The binder covers a surface of helices and loops where charged side chains lie among nonpolar ones. That surface belongs to a NifU C-terminal domain-containing protein of the NIF FeS cluster assembly system, from a Planctomycetota bacterium. The binder is an antibody Fv, and nothing here has been made or assayed: structures and outcomes alike are predictions.

Target: MTTPPDDSHIRRIQVLCDEVVAPLFDLETSRLRVVAIDGPVAQVRLEGACAGCANSNRLLFAEIEALLKYHQDSVEYLEVVP

Starting design: VH: QVQLVQSGAEVKKPGSSVKVSCKASGGSISDAAYSWVRQAPGQGLEWMGWIHLVLELTNYAQKFQGRVIITADESSNTAYMELNSLKSEDTAVYYCAKFKWVPVYIGGGYKYVLEVIWGQGTMVTVSS VL: DIVLTQTPLSLPVSLGDQASISCRSSQSLLYSNGASMLHWYLQKPGQSPKLLIYKVSNRSSGVPDRFSGSGSGTDFTLKISRVEAEDLGVYFCSQTLMYMTQTFGAGTKLELK

Folding the sequences together gives this model.
């Protein structure tokens, strides 16, 4: 049903999160983990001390989505999964 | 320990080109951003461009757009900067610098620490 | 284009003095979360630059605690509480915009009176 995620595409999104966005947002006690890609959506898990911080997560996700669109990635949206 | 070793000094004539290499050891060229920065004698630092292979990013300063080409070769673990149509004002030391945000595990979480490693510099002299 | 303006361009001091260096950006470097990607480098004579402070106020590994950085948005400051001989050289502020651009200030030469 779902297409298996491309390891290199997942790695590119993961690097974007870890090296560009996470340092900007001071995710010192948390990490985004890219779990899967489903069409234009990357499914992510926020792990660590502030995994439930909704307001901080909203700003973070908006910035990541903006960068994905700026770079014209086929992934454009993030979805938090359990 | 990561090191960046740059190619040797060059003397060039106006109108020619130079290609400076920057070989990384202790890590993959593809997992970090590489900046090229020059410094004319007695002057400050001037950014030329970035490359990041995994992010598929190559960006140039407006001043150098059209004259500079920044590339990297993953198999040789080497970044390159080529500057064309050289002029006497291009006489400078050319640096490569590796930028990496490193996640460090501390007390049940991660902290992102910036690591910046500079090459030793490559003197390029442009004279007739 | 973002322009970083450093003042002063030359800062003569005596050893043991406090030193303060300003970096002003032509555009706000403030992100929605309050962070700024503003960094400080020291270049000693005959050497490559070395990262001193990253993201406004974080000391790089091995940097003594007499160095501190502060500021937000457009105005940033590097302070040295007690200048030592090894601190002499040229200080550059720099900004990075997610690998899209990088900018340097013109530099501040910290030198003995």
């Amino acid at each position: 049903m779902t297409t298996p995620p491309d390891d290199s595409h997942i790695r590119r999104i993961q690097v974007l999160c870890d090296e560009v966005v996470a340092p900007l947002f001071d995710l010192e006690t948390s990490r985004l983990r890219v779990v899967a890609i489903d069409g234009p959506v990357a499914q992510v898990r926020l792990e660590g001390a502030c995994a439930g911080c909704a307001n901080s997560n909203r700003l973070l996700f908006a910035e990541i989505e903006a960068l994905l669109k700026y770079h014209q990635d086929s992934v454009e949206y993030l979805e938090v999964v359990p | 320990q990561v090191q960046l070793v740059q190619s040797g000094a060059e003397v060039k004539k106006p109108g020619s080109s130079v290609k400076v290499s920057c070989k990384a050891s202790g890590g993959s060229i593809s997992d970090a951003a590489y900046s090229w920065v020059r410094q004319a004698p007695g002057q400050g630092l001037e950014w030329m461009g970035w490359i990041h292979l995994v992010l598929e990013l190559t960006n140039y300063a407006q001043k150098f757009q059209g004259r500079v080409i920044i590339t990297a070769d993953e198999s040789s673990n080497t970044a390159y900067m080529e500057l064309n149509s050289l002029k006497s004002e291009d006489t400078a030391v050319y640096y490569c610098a590796k930028f990496k945000w490193v996640p460090v595990y501390i007390g049940g979480g991660y902290k992102y620490v910036l690591e910046v490693i500079w090459g030793q510099g490559t003197m390029v002299t442009v004279s007739s | 284009d973002i322009v970083l303006t450093q003042t002063p361009l030359s800062l003569p001091v005596s050893l043991g003095d406090q030193a303060s260096i300003s970096c002003r950006s032509s555009q706000s470097l403030l992100y929605s979360n309050g962070a700024s990607m503003l960094h400080w480098y020291l270049q000693k004579p005959g050497q490559s630059p070395k990262l001193l402070i990253y993201k406004v106020s974080n000391r790089s590994s091995g940097v003594p605690d007499r160095f501190s950085g502060s500021g937000s948005g457009t105005d940033f400051t590097l302070k040295i509480s007690r200048v030592e001989a090894e601190d002499l050289g040229v200080y550059f502020c720099s900004q990075t915009l997610m690998y899209m651009t990088q900018t340097f200030g013109a530099g501040t030469k910290l030198e003995l009176k």

Binder residues are marked HC (heavy chain) or LC (light chain) and numbered sequentially along each chain; unmarked residues are the target's. Each round is compared with the working design, the best so far.

## Round 1: HC 55 and 110

Does HC L55→K with HC Y110→E make a stronger predicted binder than the start, or a weaker one? A weaker one.

HC L55, in CDR-H2, lies against helical V15 and L16, while HC Y110, in CDR-H3, rests on R31 and shares a backbone hydrogen bond with E28. The variant cannot be placed reliably, so its contacts are unknown, though a charge plausibly suits that nonpolar helix patch poorly.

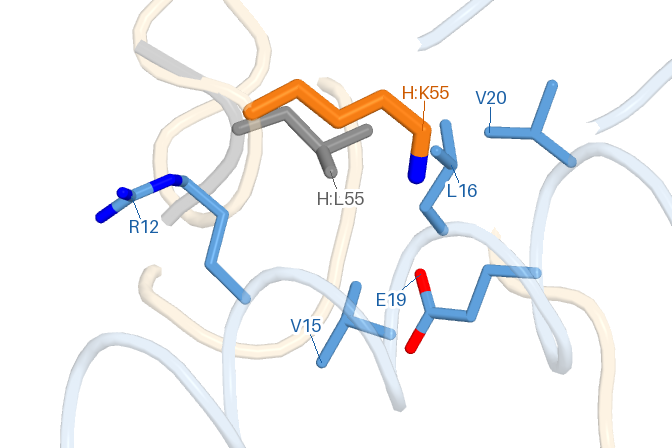
HC L55→K is overlaid on the earlier pose near V15 and L16, with the old side chain gray, the new one orange and target residues blue. Only one of the repeated predictions is pictured each time, with dashes for its possible hydrogen bonds; the text goes by what most predictions agree on, which may be fewer bonds.

## Round 2: HC 114 and LC 98

Do HC L114→Y and LC M98→Q compromise predicted binding? No, they strengthen it, and both carry forward.

HC 114 has no lasting target contact either way, and glutamine at LC 98, in CDR-L3, gives up methionine's contacts with V20 and L67. Elsewhere, LC Y31 gains F25 and E63, and LC Y99 reaches H71, while HC K100 loses its salt bridge to E19. The benefit may be indirect.

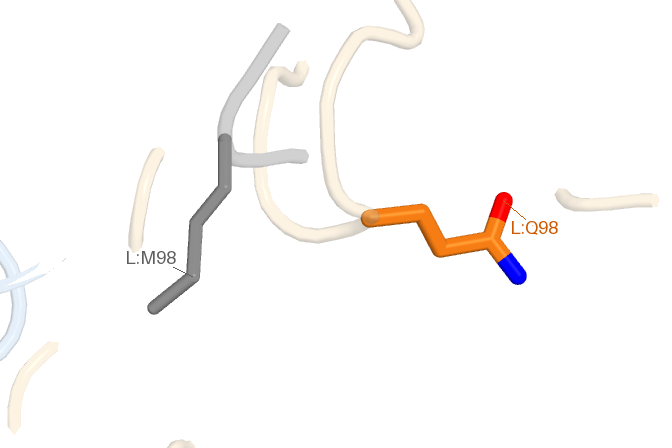
LC M98→Q is shown with the old binder overlaid on the new pose and no target residue near enough to draw.

## Round 3: LC 33 and 99

What is the expected binding outcome of LC N33→T and LC Y99→N? An improvement, so both join the working design.

In CDR-L1, threonine keeps asparagine's hydrogen bond to the L24 backbone and its contact with F25, and its methyl-bearing side chain now also meets L24. LC N99, however, abandons tyrosine's contacts with V20, L67 and H71. The contacts alone do not explain the net gain.

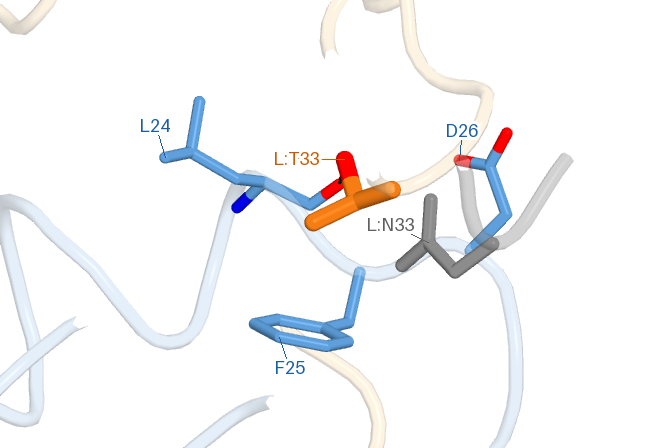
LC N33→T is shown beside L24, F25 and D26.

## Round 4: HC 55, HC 106 and LC 35

Is the predicted effect of HC L55→I, HC I106→R and LC A35→N on affinity positive, negative or null? Negative.

Isoleucine at HC 55 keeps V15 but loses L16, suggesting that shape matters as well as hydrophobicity. HC R106 only grazes E28, which isoleucine lay against, despite the opposite charges. LC N35 gains contact with D26, but LC T33 and LC M37 each lose some packing.

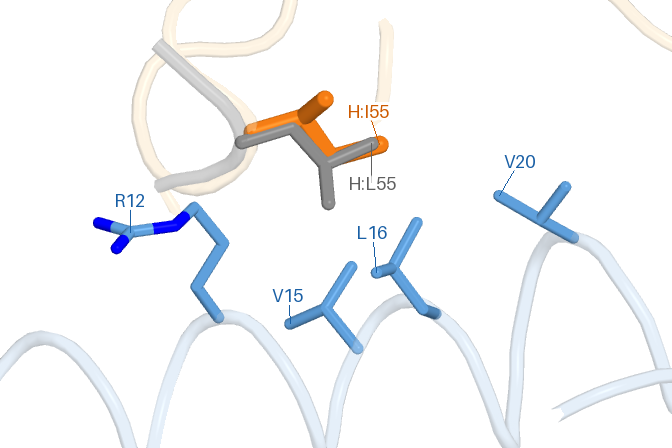
HC L55→I is shown near V15 and L16.

## Round 5: HC 108 and 112

Do HC G108→A and HC Y112→W give a stronger modelled binder or a weaker one? A much weaker one.

HC Y112 hydrogen-bonds to D18 and lies over A22 and P23. Tryptophan, lacking the hydroxyl, loses that bond and trades P23 for R31. HC A108 still skims A49 but no longer E28 or C50. Either CDR-H3 replacement could be responsible.

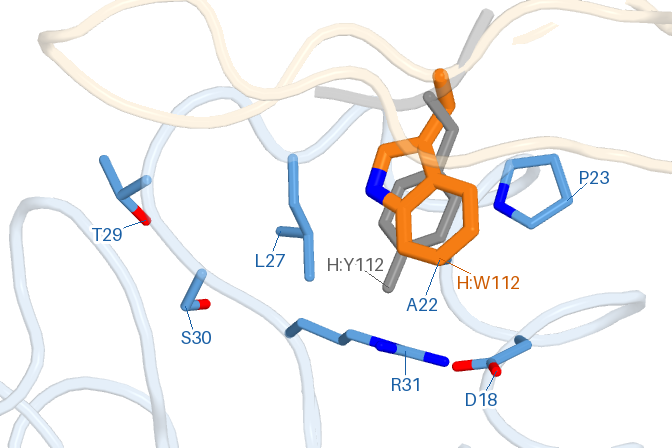
HC Y112→W is shown among D18, A22, P23 and R31.

## Round 6: HC 114, LC 31 and LC 99

Can you tell whether HC Y114→L, LC Y31→H and LC N99→Y compromise predicted binding? They strengthen it, and all three are kept.

Two are reversions. HC L114 remains off the interface, while LC Y99 recovers V20, L67 and its hydrogen bond to H71. LC H31 holds L24 as tyrosine did, and LC A35 gains a backbone hydrogen bond with L24. The restored ring may help, but round 3 improved while removing it, so the credit is uncertain.

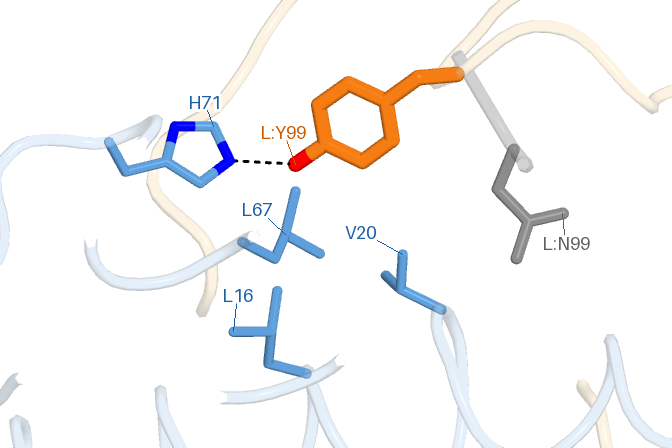
LC N99→Y is shown near V20, L67 and H71, with the old binder overlaid on the new pose.

## Round 7: HC 56 and 112

What do HC E56→Y and HC Y112→R do to computed binding? They reduce it.

HC Y56 leans on R12, which glutamate hardly reached. HC R112 keeps tyrosine's packing and forms a salt bridge with D18, but brings its positive charge close to R31, so repulsion may offset the attraction. The hydrogen bonds of LC A35 and LC Y99 also disappear.

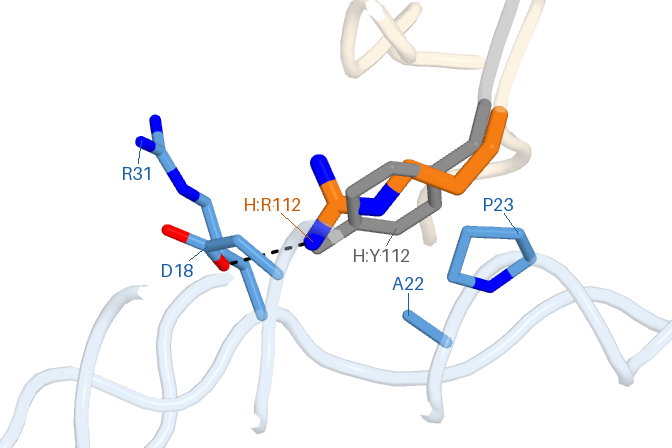
HC Y112→R is shown with D18, A22, P23 and R31.

## Round 8: HC 105, HC 110 and LC 35

Is the expected effect of HC Y105→W, HC Y110→F and LC A35→L positive, negative or null? Negative.

HC W105 meets G48 more fully. Without the hydroxyl, HC F110 keeps R31 and the backbone bond, by now with T29, but exchanges E47 for S30. LC L35 spreads onto F25 and D26 while losing its backbone bond with L24. Extra nonpolar contact does not guarantee a gain.

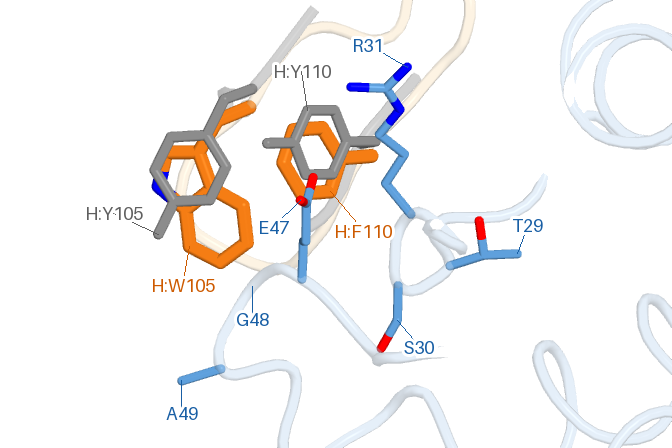
HC Y110→F and HC Y105→W are shown near T29, R31, E47 and G48.

## Round 9: HC 54, HC 112 and LC 35

With HC V54→Q, HC Y112→K and LC A35→F, is the predicted binder stronger or weaker? Far weaker.

The binder shifts on the target. HC Q54 retains only V15 of valine's partners R11, R12 and V15. HC K112 leaves D18 and P23 for the loop at D26 and E28, and LC F35 adds F25 and D26 but loses the L24 backbone bond. The separate costs cannot be untangled.

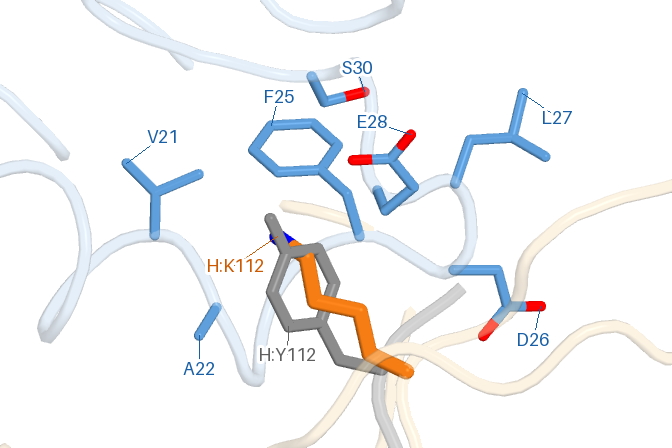
HC Y112→K is shown near A22, D26 and E28, with the old binder overlaid on the new pose.

## Round 10: HC 32, HC 101 and LC 31

Is modelled binding compromised by HC A32→S, HC W101→Y and LC H31→Y? Yes, it is.

HC 32, in CDR-H1, merely brushes E19 either way. HC W101 spans E19 and P23, whereas tyrosine holds only P23, suggesting that the broader ring fits better. LC Y31 adds a hydrogen bond to E63, but those of LC A35 and LC Y99 are lost.

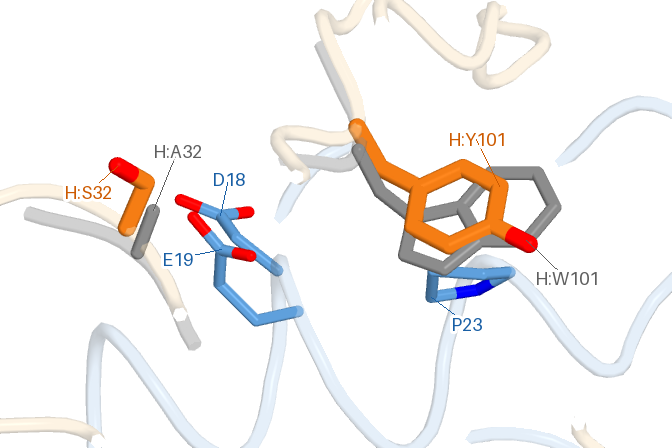
HC W101→Y and HC A32→S are shown beside D18, E19 and P23.

## Round 11: HC 55 and 108

What binding outcome is predicted for HC L55→W and HC G108→Y? A large reduction.

HC W55 keeps L16 and reaches R12, L68, H71 and D73, but leaves V15. HC Y108 hydrogen-bonds to E28, yet of glycine's backbone bonds with A49 and C50 it keeps only the first. Both larger residues find new partners, perhaps at the expense of a close fit.

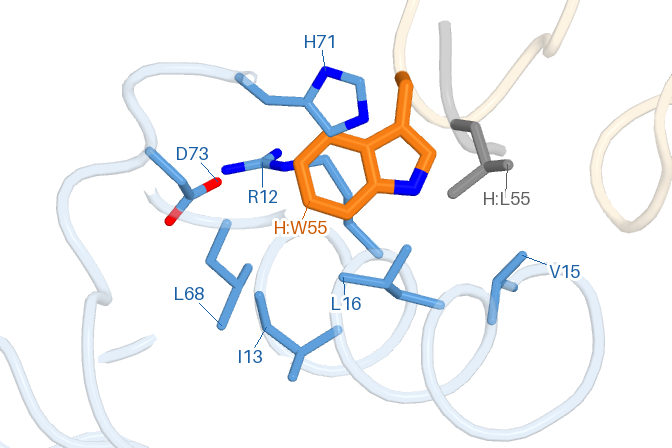
HC L55→W is shown among V15, L16, L68 and H71.

## Round 12: HC 57 and LC 35

Do HC L57→V and LC A35→V have a positive, negative or null effect on predicted affinity? Essentially null, and the working design stays.

The shorter HC V57 no longer reaches H71. LC V35 adds F25 and D26 but loses the L24 backbone bond, and LC Y99 loses its bond to H71. Gains may balance losses, or these contacts may individually matter little.

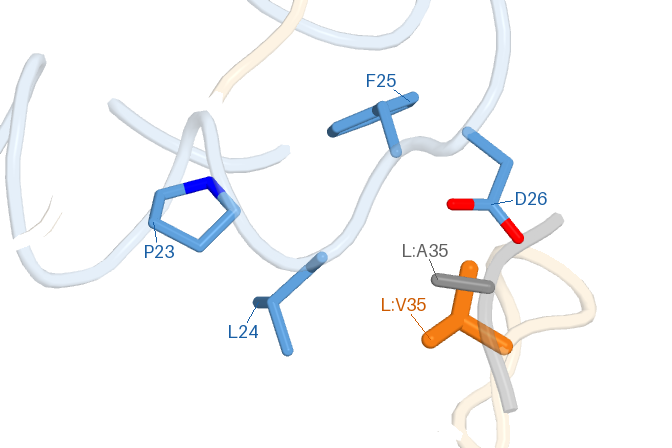
LC A35→V is shown against L24, F25 and D26.

## Round 13: HC 54 and LC 35

Should we expect a stronger or a weaker binder from HC V54→D and LC A35→F? A far weaker one.

HC D54 forms a salt bridge with R11 but surrenders valine's packing, and LC F35 slips off L24 onto F25 and D26. The HC K100 bridge to E19 also breaks. As in round 9, polarity at HC 54 comes with bulk at LC 35, so neither can be blamed alone.

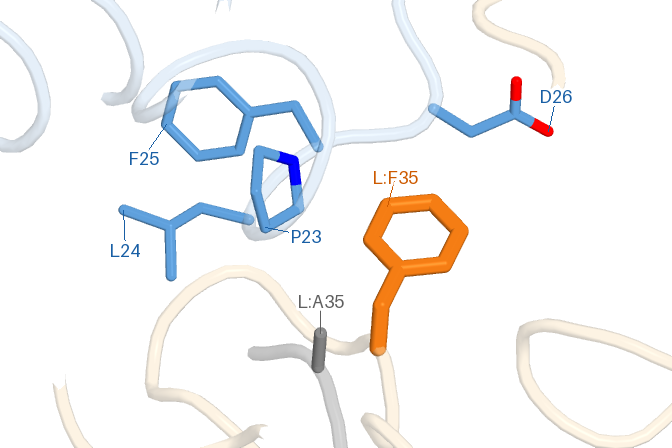
LC A35→F is shown beside L24, F25 and D26.

## Round 14: HC 110 and LC 99

Do HC Y110→I and LC Y99→F compromise computed binding? Yes, they weaken it.

HC I110 keeps T29 and R31 but loses E47. LC F99 still touches V20 and H71, but loses L67 and cannot hydrogen-bond through its side chain. The HC K100 salt bridge goes too. Both sites may prefer tyrosine's combination of ring and polar tip.

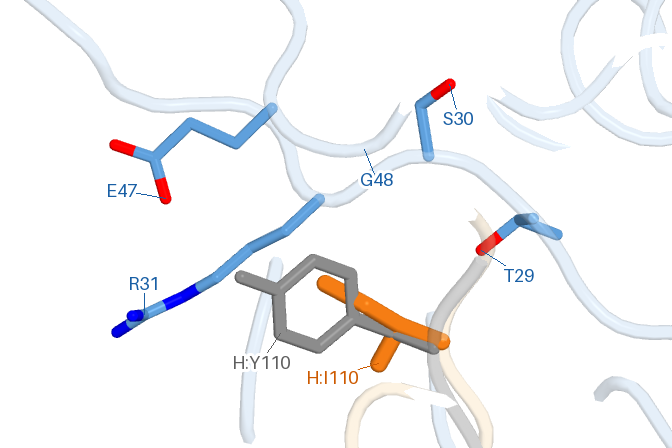
HC Y110→I is shown near T29, R31 and E47.

## Round 15: HC 56 and LC 33

What is the predicted binding outcome of HC E56→K and LC T33→L? An improvement, and both are kept.

LC L33 loses threonine's hydrogen bond but still covers L24, F25 and E63, a largely nonpolar patch that plausibly suits leucine. HC K56 puts a positive charge near R12, which hardly explains a gain. Elsewhere, HC W101 and HC G109 add backbone hydrogen bonds to E19 and E28.

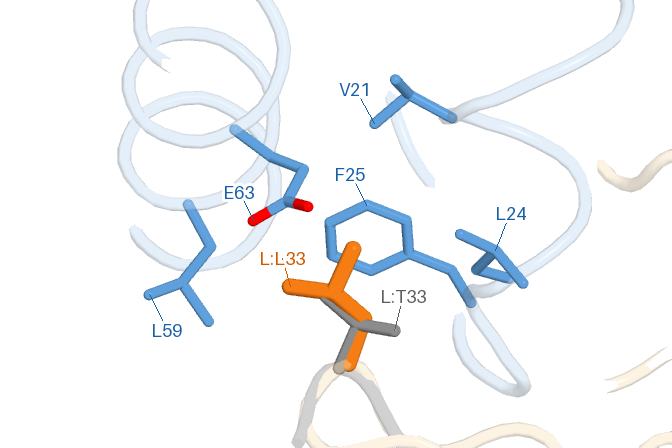
LC T33→L is shown with L24, F25 and E63.

## What the target wants

The round 15 design is the best overall, predicted to bind far better than the start and with a confidently modelled interface. Its net replacements are HC E56→K, LC Y31→H, LC N33→L and LC M98→Q.

Final design: VH: QVQLVQSGAEVKKPGSSVKVSCKASGGSISDAAYSWVRQAPGQGLEWMGWIHLVLKLTNYAQKFQGRVIITADESSNTAYMELNSLKSEDTAVYYCAKFKWVPVYIGGGYKYVLEVIWGQGTMVTVSS VL: DIVLTQTPLSLPVSLGDQASISCRSSQSLLHSLGASMLHWYLQKPGQSPKLLIYKVSNRSSGVPDRFSGSGSGTDFTLKISRVEAEDLGVYFCSQTLQYMTQTFGAGTKLELK

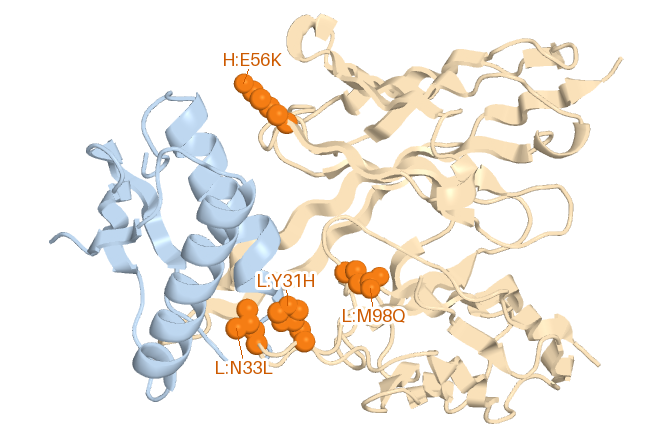
The whole final complex shows the target in pale blue, the binder in pale orange and side chains that differ from the start as orange spheres.

Because replacements always came in groups, each preference is an inference. Along the target's first helix, the predictions favor aliphatic HC V54 and HC L55 around V15, broad HC W101 over E19 and P23, positive HC K100 opposite E19, and HC Y112 offering a neutral hydroxyl to D18. Further along, they favor glycine at HC 108 for a close backbone approach, and tyrosine at HC 110 against R31 and E47.

On the light chain, they favor LC H31 and nonpolar LC L33 around L24 and F25, a small alanine or valine at LC 35, and, less certainly, LC Y99 between V20 and H71.

They disfavor polar residues at HC 54, charge or altered shape at HC 55, positive charge at HC 112, and bulk at HC 108 or LC 35. A new salt bridge or a wider contact is no assurance of better predicted binding when it displaces a snug fit.